# Side-chain swaps in a minibinder against superoxide dismutase

The target was superoxide dismutase from Pseudomonadota.

Target sequence: MQFPAILRVRSNVTEEQQAALRRAEVEAVWELTKSGILRSIRFSDDPGAILEIEAVSRDEAAAHIAALPMVEADLLNVDLLALSPFTGFAALFAPQR

Starting binder: GRARTRRELSPLSMPELDQLMGATMETHDETQRQVDEARAAAGSPEDPPLQRFLAPAQVVFDRLAEIFTVALDLYFELDAAASQ

Structure prediction before any mutation:
Amino acid sequence: MQFPAILRVRSNVTEEQQAALRRAEVEAVWELTKSGILRSIRFSDDPGAILEIEAVSRDEAAAHIAALPMVEADLLNVDLLALSPFTGFAALFAPQR
Amino acid sequence: GRARTRRELSPLSMPELDQLMGATMETHDETQRQVDEARAAAGSPEDPPLQRFLAPAQVVFDRLAEIFTVALDLYFELDAAASQ
């Protein structure tokens, strides 16, 4: 299953705090990529990142995100989502009454 | 000491190295997706078409890891030099 995660830099986090962990964060992201856990990552202008995590459960996905250095250091706000199939097409074919 | 020039440290700039790392991650994910599809389509792990594909796919993974590691090292060498 894939789990989108929205990571946002917390409002009072400095560039110095981010810089101190940046290498460790990139190394951790690369390890997740190599293991097939991280399917994509994009930066946002909010600022932060949007991740697609491959995991067997939400708890497993949360554990991978929690282990990221900047998340462990409480520099990022994390919103982890669970996706479901889009079922809106079925509504187009539902009987009218 | 004297700060060294970017060209003495790296053939690529920090933005170029960042772009290369991003492209390397995207290529890795696409290759892994293709391997996963090939495994799912195979009747067994020993399927001959699958096995012919897995060897070159592993070479790609090995080269991507080498590129990423070098790019990451150079990026942070340039960053350290810019701070001097």
């Amino acid at each position: 299953m894939q789990f989108p995660a929205i990571l946002r830099v917390r409002s009072n986090v400095t560039e110095e705090q981010q810089a101190a962990l940046r290498r460790a964060e990139v190394e951790a992201v690369w390890e997740l990529t190599k293991s097939g856990i991280l399917r994509s990552i994009r930066f946002s202008d909010d600022p932060g990142a949007i991740l697609e995590i491959e995991a067997v459960s939400r708890d497993e996905a949360a554990a991978h995100i929690a282990a990221l250095p900047m998340v462990e250091a409480d520099l990022l706000n994390v919103d982890l989502l669970a996706l479901s199939p889009f079922t809106g097409f079925a509504a187009l074919f539902a009987p009218q009454r | 000491g004297r700060a060294r020039t970017r060209r003495e440290l790296s053939p690529l700039s920090m933005p170029e190295l960042d772009q290369l790392m991003g492209a390397t991650m995207e290529t890795h994910d696409e290759t892994q997706r293709q391997v996963d599809e090939a495994r799912a389509a195979a009747g067994s792990p020993e399927d001959p078409p699958l096995q012919r594909f897995l060897a070159p796919a592993q070479v790609v993974f090995d080269r991507l890891a080498e590129i990423f590691t070098v790019a990451l090292d150079l990026y942070f060498e340039l960053d350290a030099a810019a701070s001097q």

All structures and outcomes here were computed, and none was measured in an experiment.

## Trial 1: p.Arg33Lys

Arg33, on the binder's second helix, lay near another positive charge, the target's Arg39. With lysine there, the design ranked about the same, so the starting binder remained the template, the best design so far. Lysine hardly reached Arg39 and preserved the charge, which may explain the indifference.

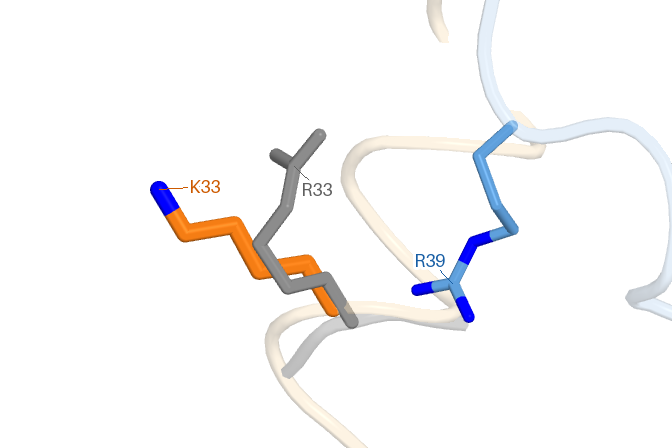
p.Arg33Lys beside target Arg39, with the old side chain gray, the new one orange and the target blue. Dashes in these pictures mark polar contacts in a single prediction; the discussion ignores those that don't recur across predictions.

## Trial 2: p.Ala65Trp

Ala65, on the binder's third helix, only grazed target Trp30. The swap was predicted to impair binding. The variant could not be placed reliably, so crowding by the bulky ring was only a possible explanation.

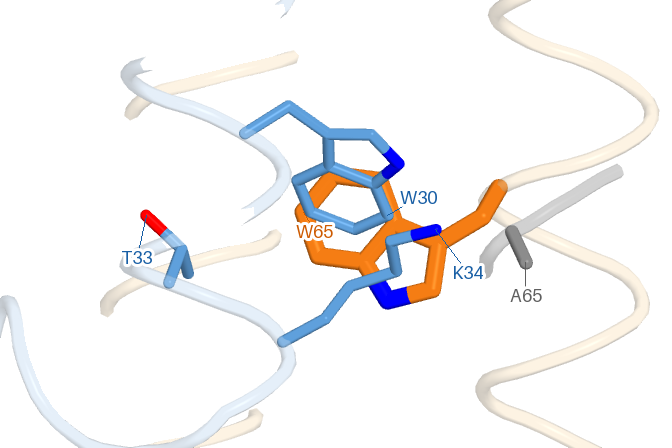
p.Ala65Trp laid onto the template's pose, with target Trp30, Thr33 and Lys34.

## Trial 3: p.Ala65Asp

The same alanine at the edge of target Trp30 became aspartate. The modelled interaction got much stronger, and this variant became the template. Asp65 hydrogen-bonded to Trp30 and lay against target Lys34, forming a salt bridge, while binder Met25 gained contact with target Thr33. A short carboxylate probably suited this spot because it could pair with both an indole NH and a positive amine.

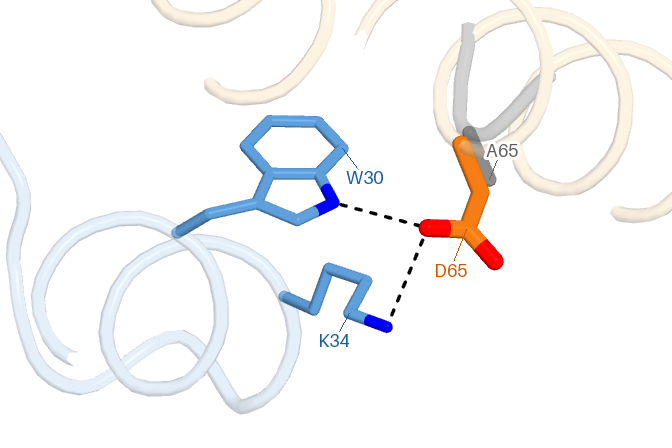
p.Ala65Asp with target Trp30 and Lys34.

## Trial 4: p.Phe76Lys

Binder Phe76, on helix 3, rested against target Arg22 and Arg23. The lysine variant ranked far lower. No trustworthy pose emerged, but trading a ring for a positive charge beside two arginines plausibly cost packing and added repulsion.

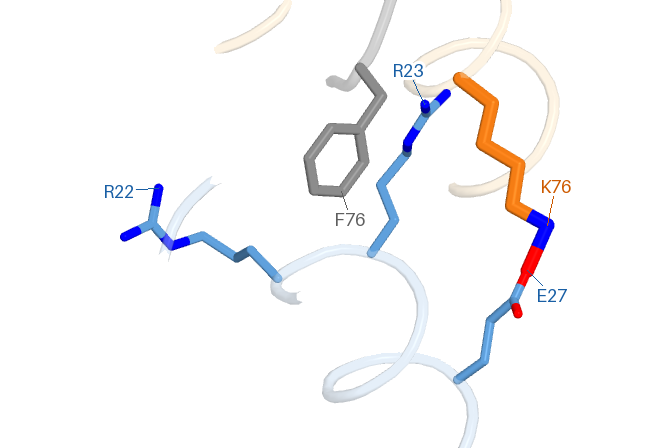
p.Phe76Lys with target Arg22, Arg23 and Glu27.

## Trial 5: p.Thr24Lys

On helix 2, binder Thr24 leaned on target Trp30. Predicted binding was essentially unchanged by the swap. Lysine only brushed the ring, suggesting that the threonine contact had contributed little.

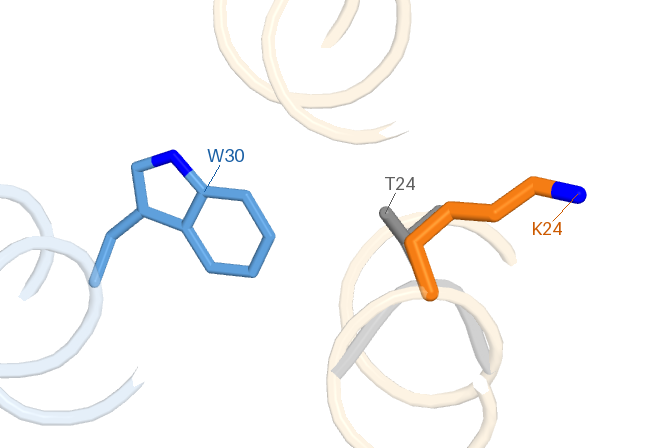
p.Thr24Lys with target Trp30.

## Trial 6: p.Phe76His

Histidine replaced the binder phenylalanine that lay across target Arg22 and Arg23. This variant was expected to be a much weaker binder. His76 touched only Arg23, and its smaller, more polar ring probably offered a poorer packing surface.

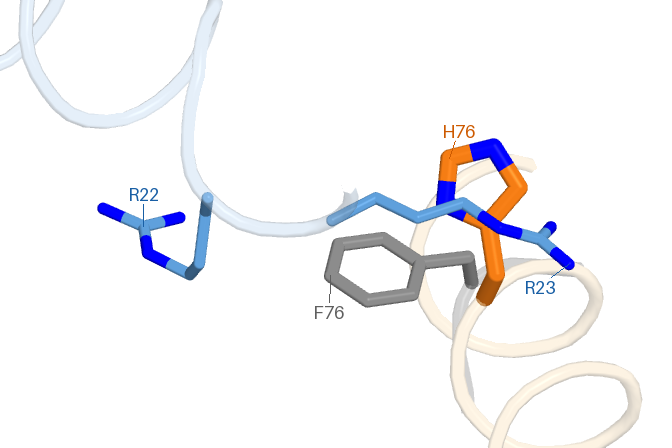
p.Phe76His with target Arg22 and Arg23.

## Trial 7: p.Phe68Leu

Binder Phe68, on helix 3, contacted both Val26 and Trp30 of the target. With leucine, the modelled interaction got much weaker. Leu68 kept Trp30 but lost Val26, and binder Thr24 also lost its contact with Trp30. Spanning this hydrophobic patch apparently took the broader aromatic side chain.

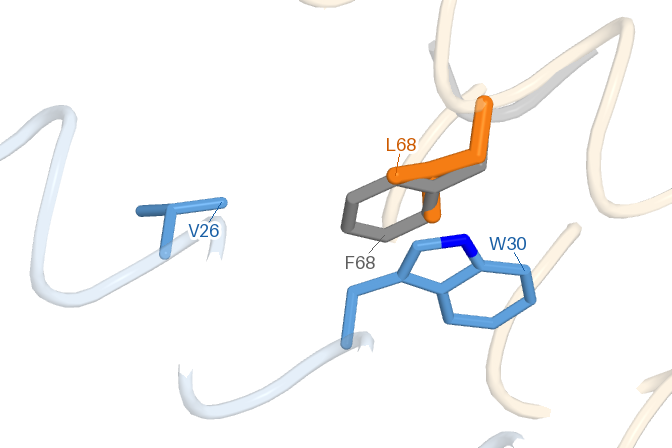
p.Phe68Leu with target Val26 and Trp30.

## Trial 8: p.Glu26Met

In the template, Glu26 on helix 2 formed a salt bridge with target Arg42. Methionine left the ranking about where it was. It made no lasting contact with the target, so the bridge seemed dispensable.

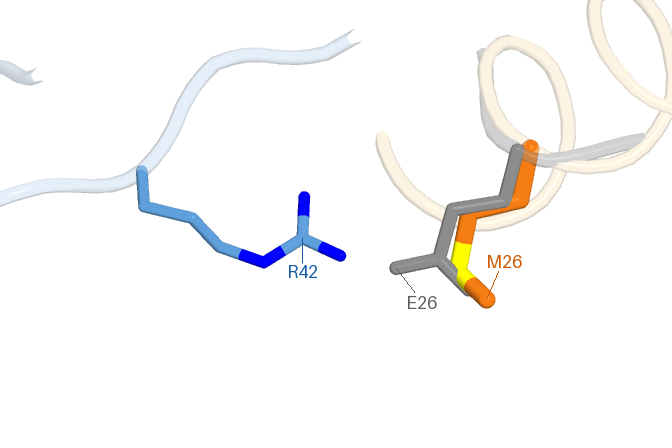
p.Glu26Met with target Arg42.

## Trial 9: p.Asp65Leu

Binder Asp65 held the hydrogen bond to target Trp30 and the salt bridge to target Lys34. Swapping it for leucine was predicted to impair binding severely. The variant's pose was uncertain, but leucine, though similar in shape, could make neither bond, which pointed to polar pairing as the value of this position.

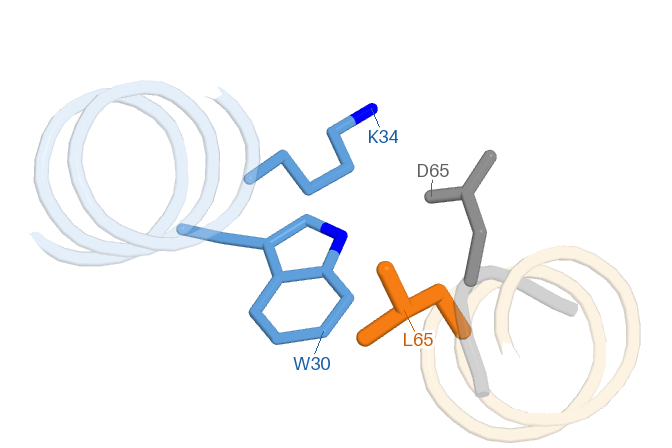
p.Asp65Leu laid onto the template's pose, with target Trp30 and Lys34.

## Trial 10: p.Asp29Phe

Binder Asp29, on helix 2, sat against target Arg39 in a salt bridge. The phenylalanine variant ranked higher and became the template, with Asp65 retained. The ring touched target Thr33 on a helix, Leu38 in a loop, and Arg39, Ser40 and Ile41 on a strand. This wider packing probably outweighed the lost bridge.

Nearby changes may also have mattered. Binder Gln32 gained contact with target Arg39, binder Arg33 no longer sat close to that like charge, and binder Met25 lost contact with target Thr33.

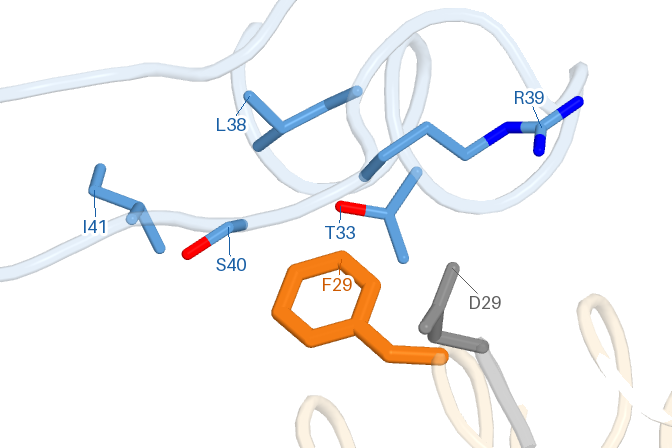
p.Asp29Phe with target Thr33, Leu38, Arg39, Ser40 and Ile41.

## Trial 11: p.Phe76Tyr

This swap added a hydroxyl to the binder ring beside target Arg22 and Arg23. The modelled interaction stayed about as strong, and the template kept phenylalanine. Like histidine, tyrosine touched only Arg23, so losing Arg22 could not alone explain histidine's result. The six-membered aromatic ring seemed to matter more.

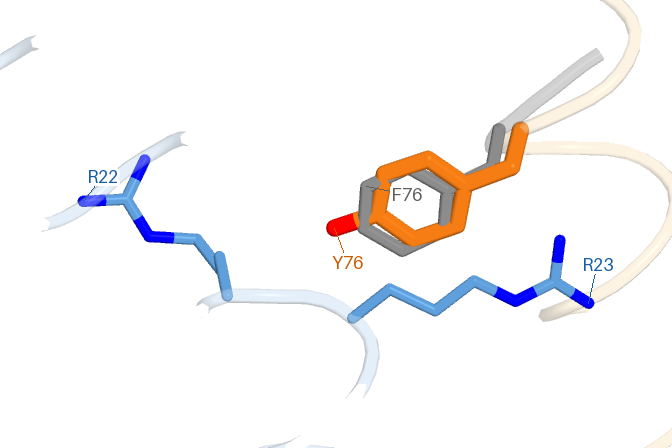
p.Phe76Tyr with target Arg22 and Arg23.

## Trial 12: p.His28Trp

Binder His28, on helix 2, nestled against target Trp30, Thr33 and Lys34 and hydrogen-bonded to the Thr33 backbone. Tryptophan ranked level with it and was not adopted. The larger ring made the same contacts and apparently added no net benefit. Elsewhere, binder Met25 and Gln32 lost touch with target Val29 and Arg39, respectively.

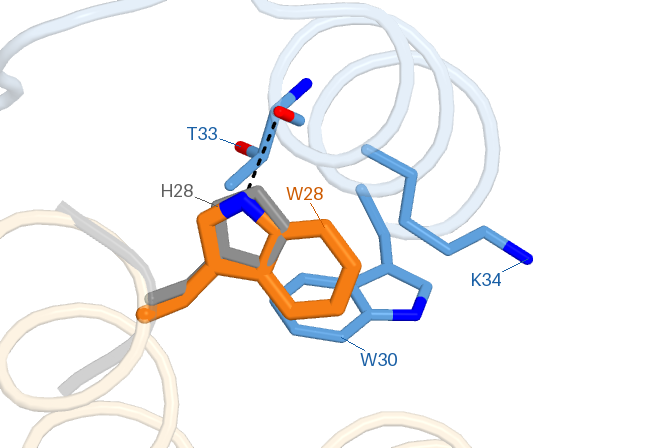
p.His28Trp with target Trp30, Thr33 and Lys34.

## Trial 13: p.Phe76Glu

Glutamate took the place of binder Phe76 against target Arg22 and Arg23. The result was expected to be a weaker binder. Glu76 touched Arg23, as binder Leu72 now did, but formed no salt bridge. An opposite charge nearby seemingly could not make up for the missing ring.

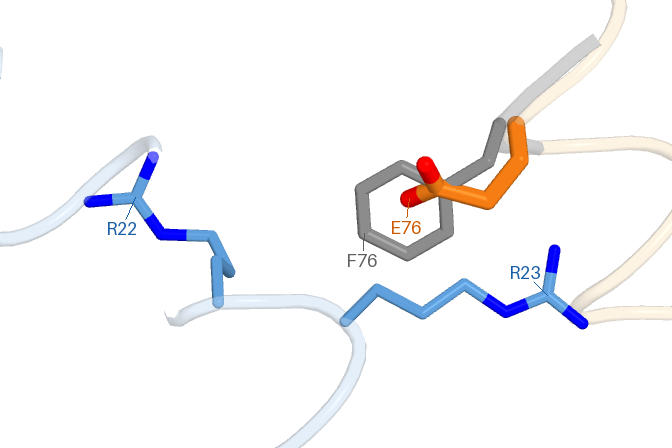
p.Phe76Glu with target Arg22 and Arg23.

## Trial 14: p.Leu72Val

Binder Leu72, on helix 3, lay against target Val26 and Glu27. Shortening it to valine had little effect on predicted binding. Val72 merely skimmed those residues and target Arg23, implying that close packing here was not essential.

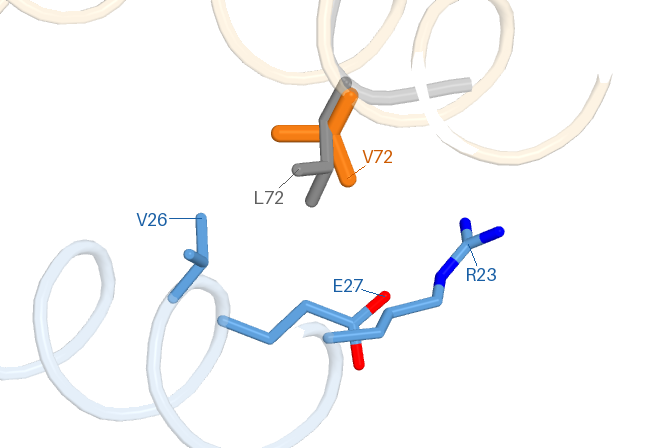
p.Leu72Val with target Arg23, Val26 and Glu27.

## Trial 15: p.Glu26Gln

Binder Glu26, still paired with target Arg42, was swapped for its neutral amide. The design ranked much as before. Gln26 found no stable partner on the target, suggesting, as methionine had, that this salt bridge added little.

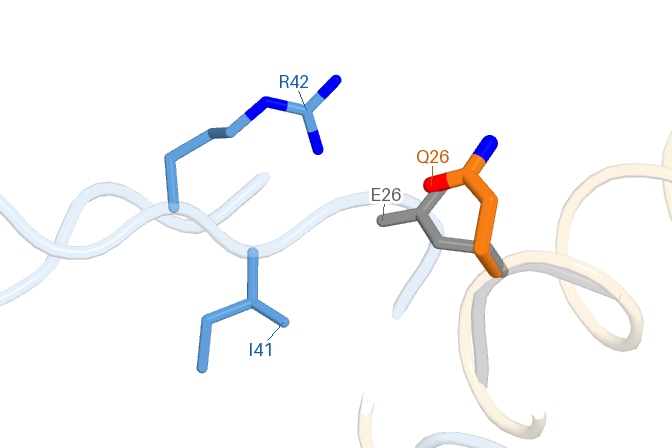
p.Glu26Gln with target Ile41 and Arg42.

## Trial 16: p.Leu72Lys

Lysine replaced the binder leucine that touched target Val26 and Glu27. The modelled interaction held roughly steady, and the template kept leucine. Lys72 preserved both contacts and formed a salt bridge with Glu27, while binder Phe76 gained contact with target Val26. The new charge also approached target Arg23, so attraction and repulsion may have cancelled.

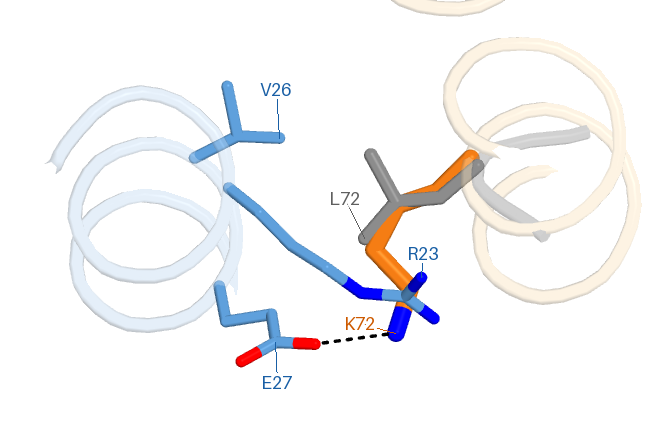
p.Leu72Lys with target Arg23, Val26 and Glu27.

## Trial 17: p.Leu72Tyr

The same leucine, over target Val26 and Glu27, became tyrosine. This swap was predicted to impair binding. Tyr72 kept both contacts, pressed against target Arg23 and hydrogen-bonded to its side chain and backbone. However, binder Asp73 lost its salt bridge with Arg23, which may have cost more than the new bonds supplied.

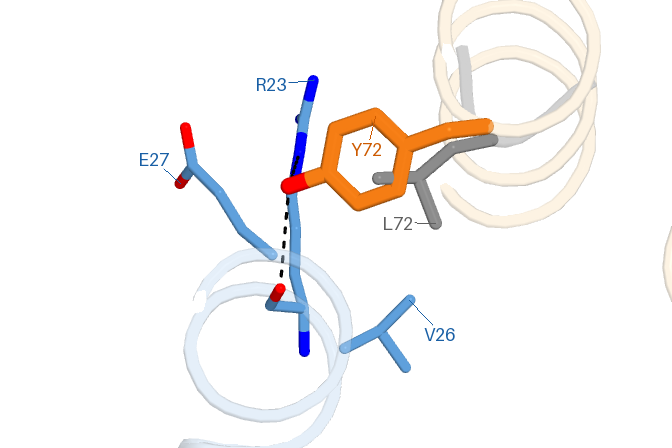
p.Leu72Tyr with target Arg23, Val26 and Glu27.

## The final design: p.Asp29Phe/p.Ala65Asp

The best design was the template from trial 10, which carried both retained swaps. It ranked far higher than the starting binder, and its interface was predicted with confidence.

Final sequence: GRARTRRELSPLSMPELDQLMGATMETHFETQRQVDEARAAAGSPEDPPLQRFLAPAQVVFDRLDEIFTVALDLYFELDAAASQ

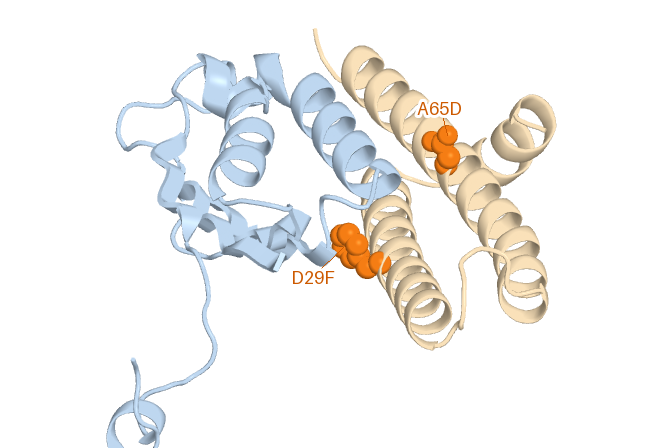
The final complex, with the target pale blue, the binder pale orange and the side chains from p.Asp29Phe/p.Ala65Asp as orange spheres.

## What this target wants from a binder

The predictions favored three aromatic contacts and one well-placed acid. On the binder, Phe68 spanned target Val26 and Trp30, Phe29 reached from target Thr33 to the strand around Ser40, and phenylalanine or tyrosine at 76 lay against target Arg23. Binder Asp65 paired with target Trp30 and Lys34.

Other binder positions were more forgiving. Lysine at 24 or 33, methionine or glutamine at 26, tryptophan at 28, and valine or lysine at 72 each left predicted binding about the same.

The predictions disfavored tryptophan or leucine at binder position 65, leucine at 68, tyrosine at 72, and lysine, histidine or glutamate at 76. Salt bridges were best judged site by site: an acid was preferred at 65, optional at 26 and outranked by an aromatic ring at 29.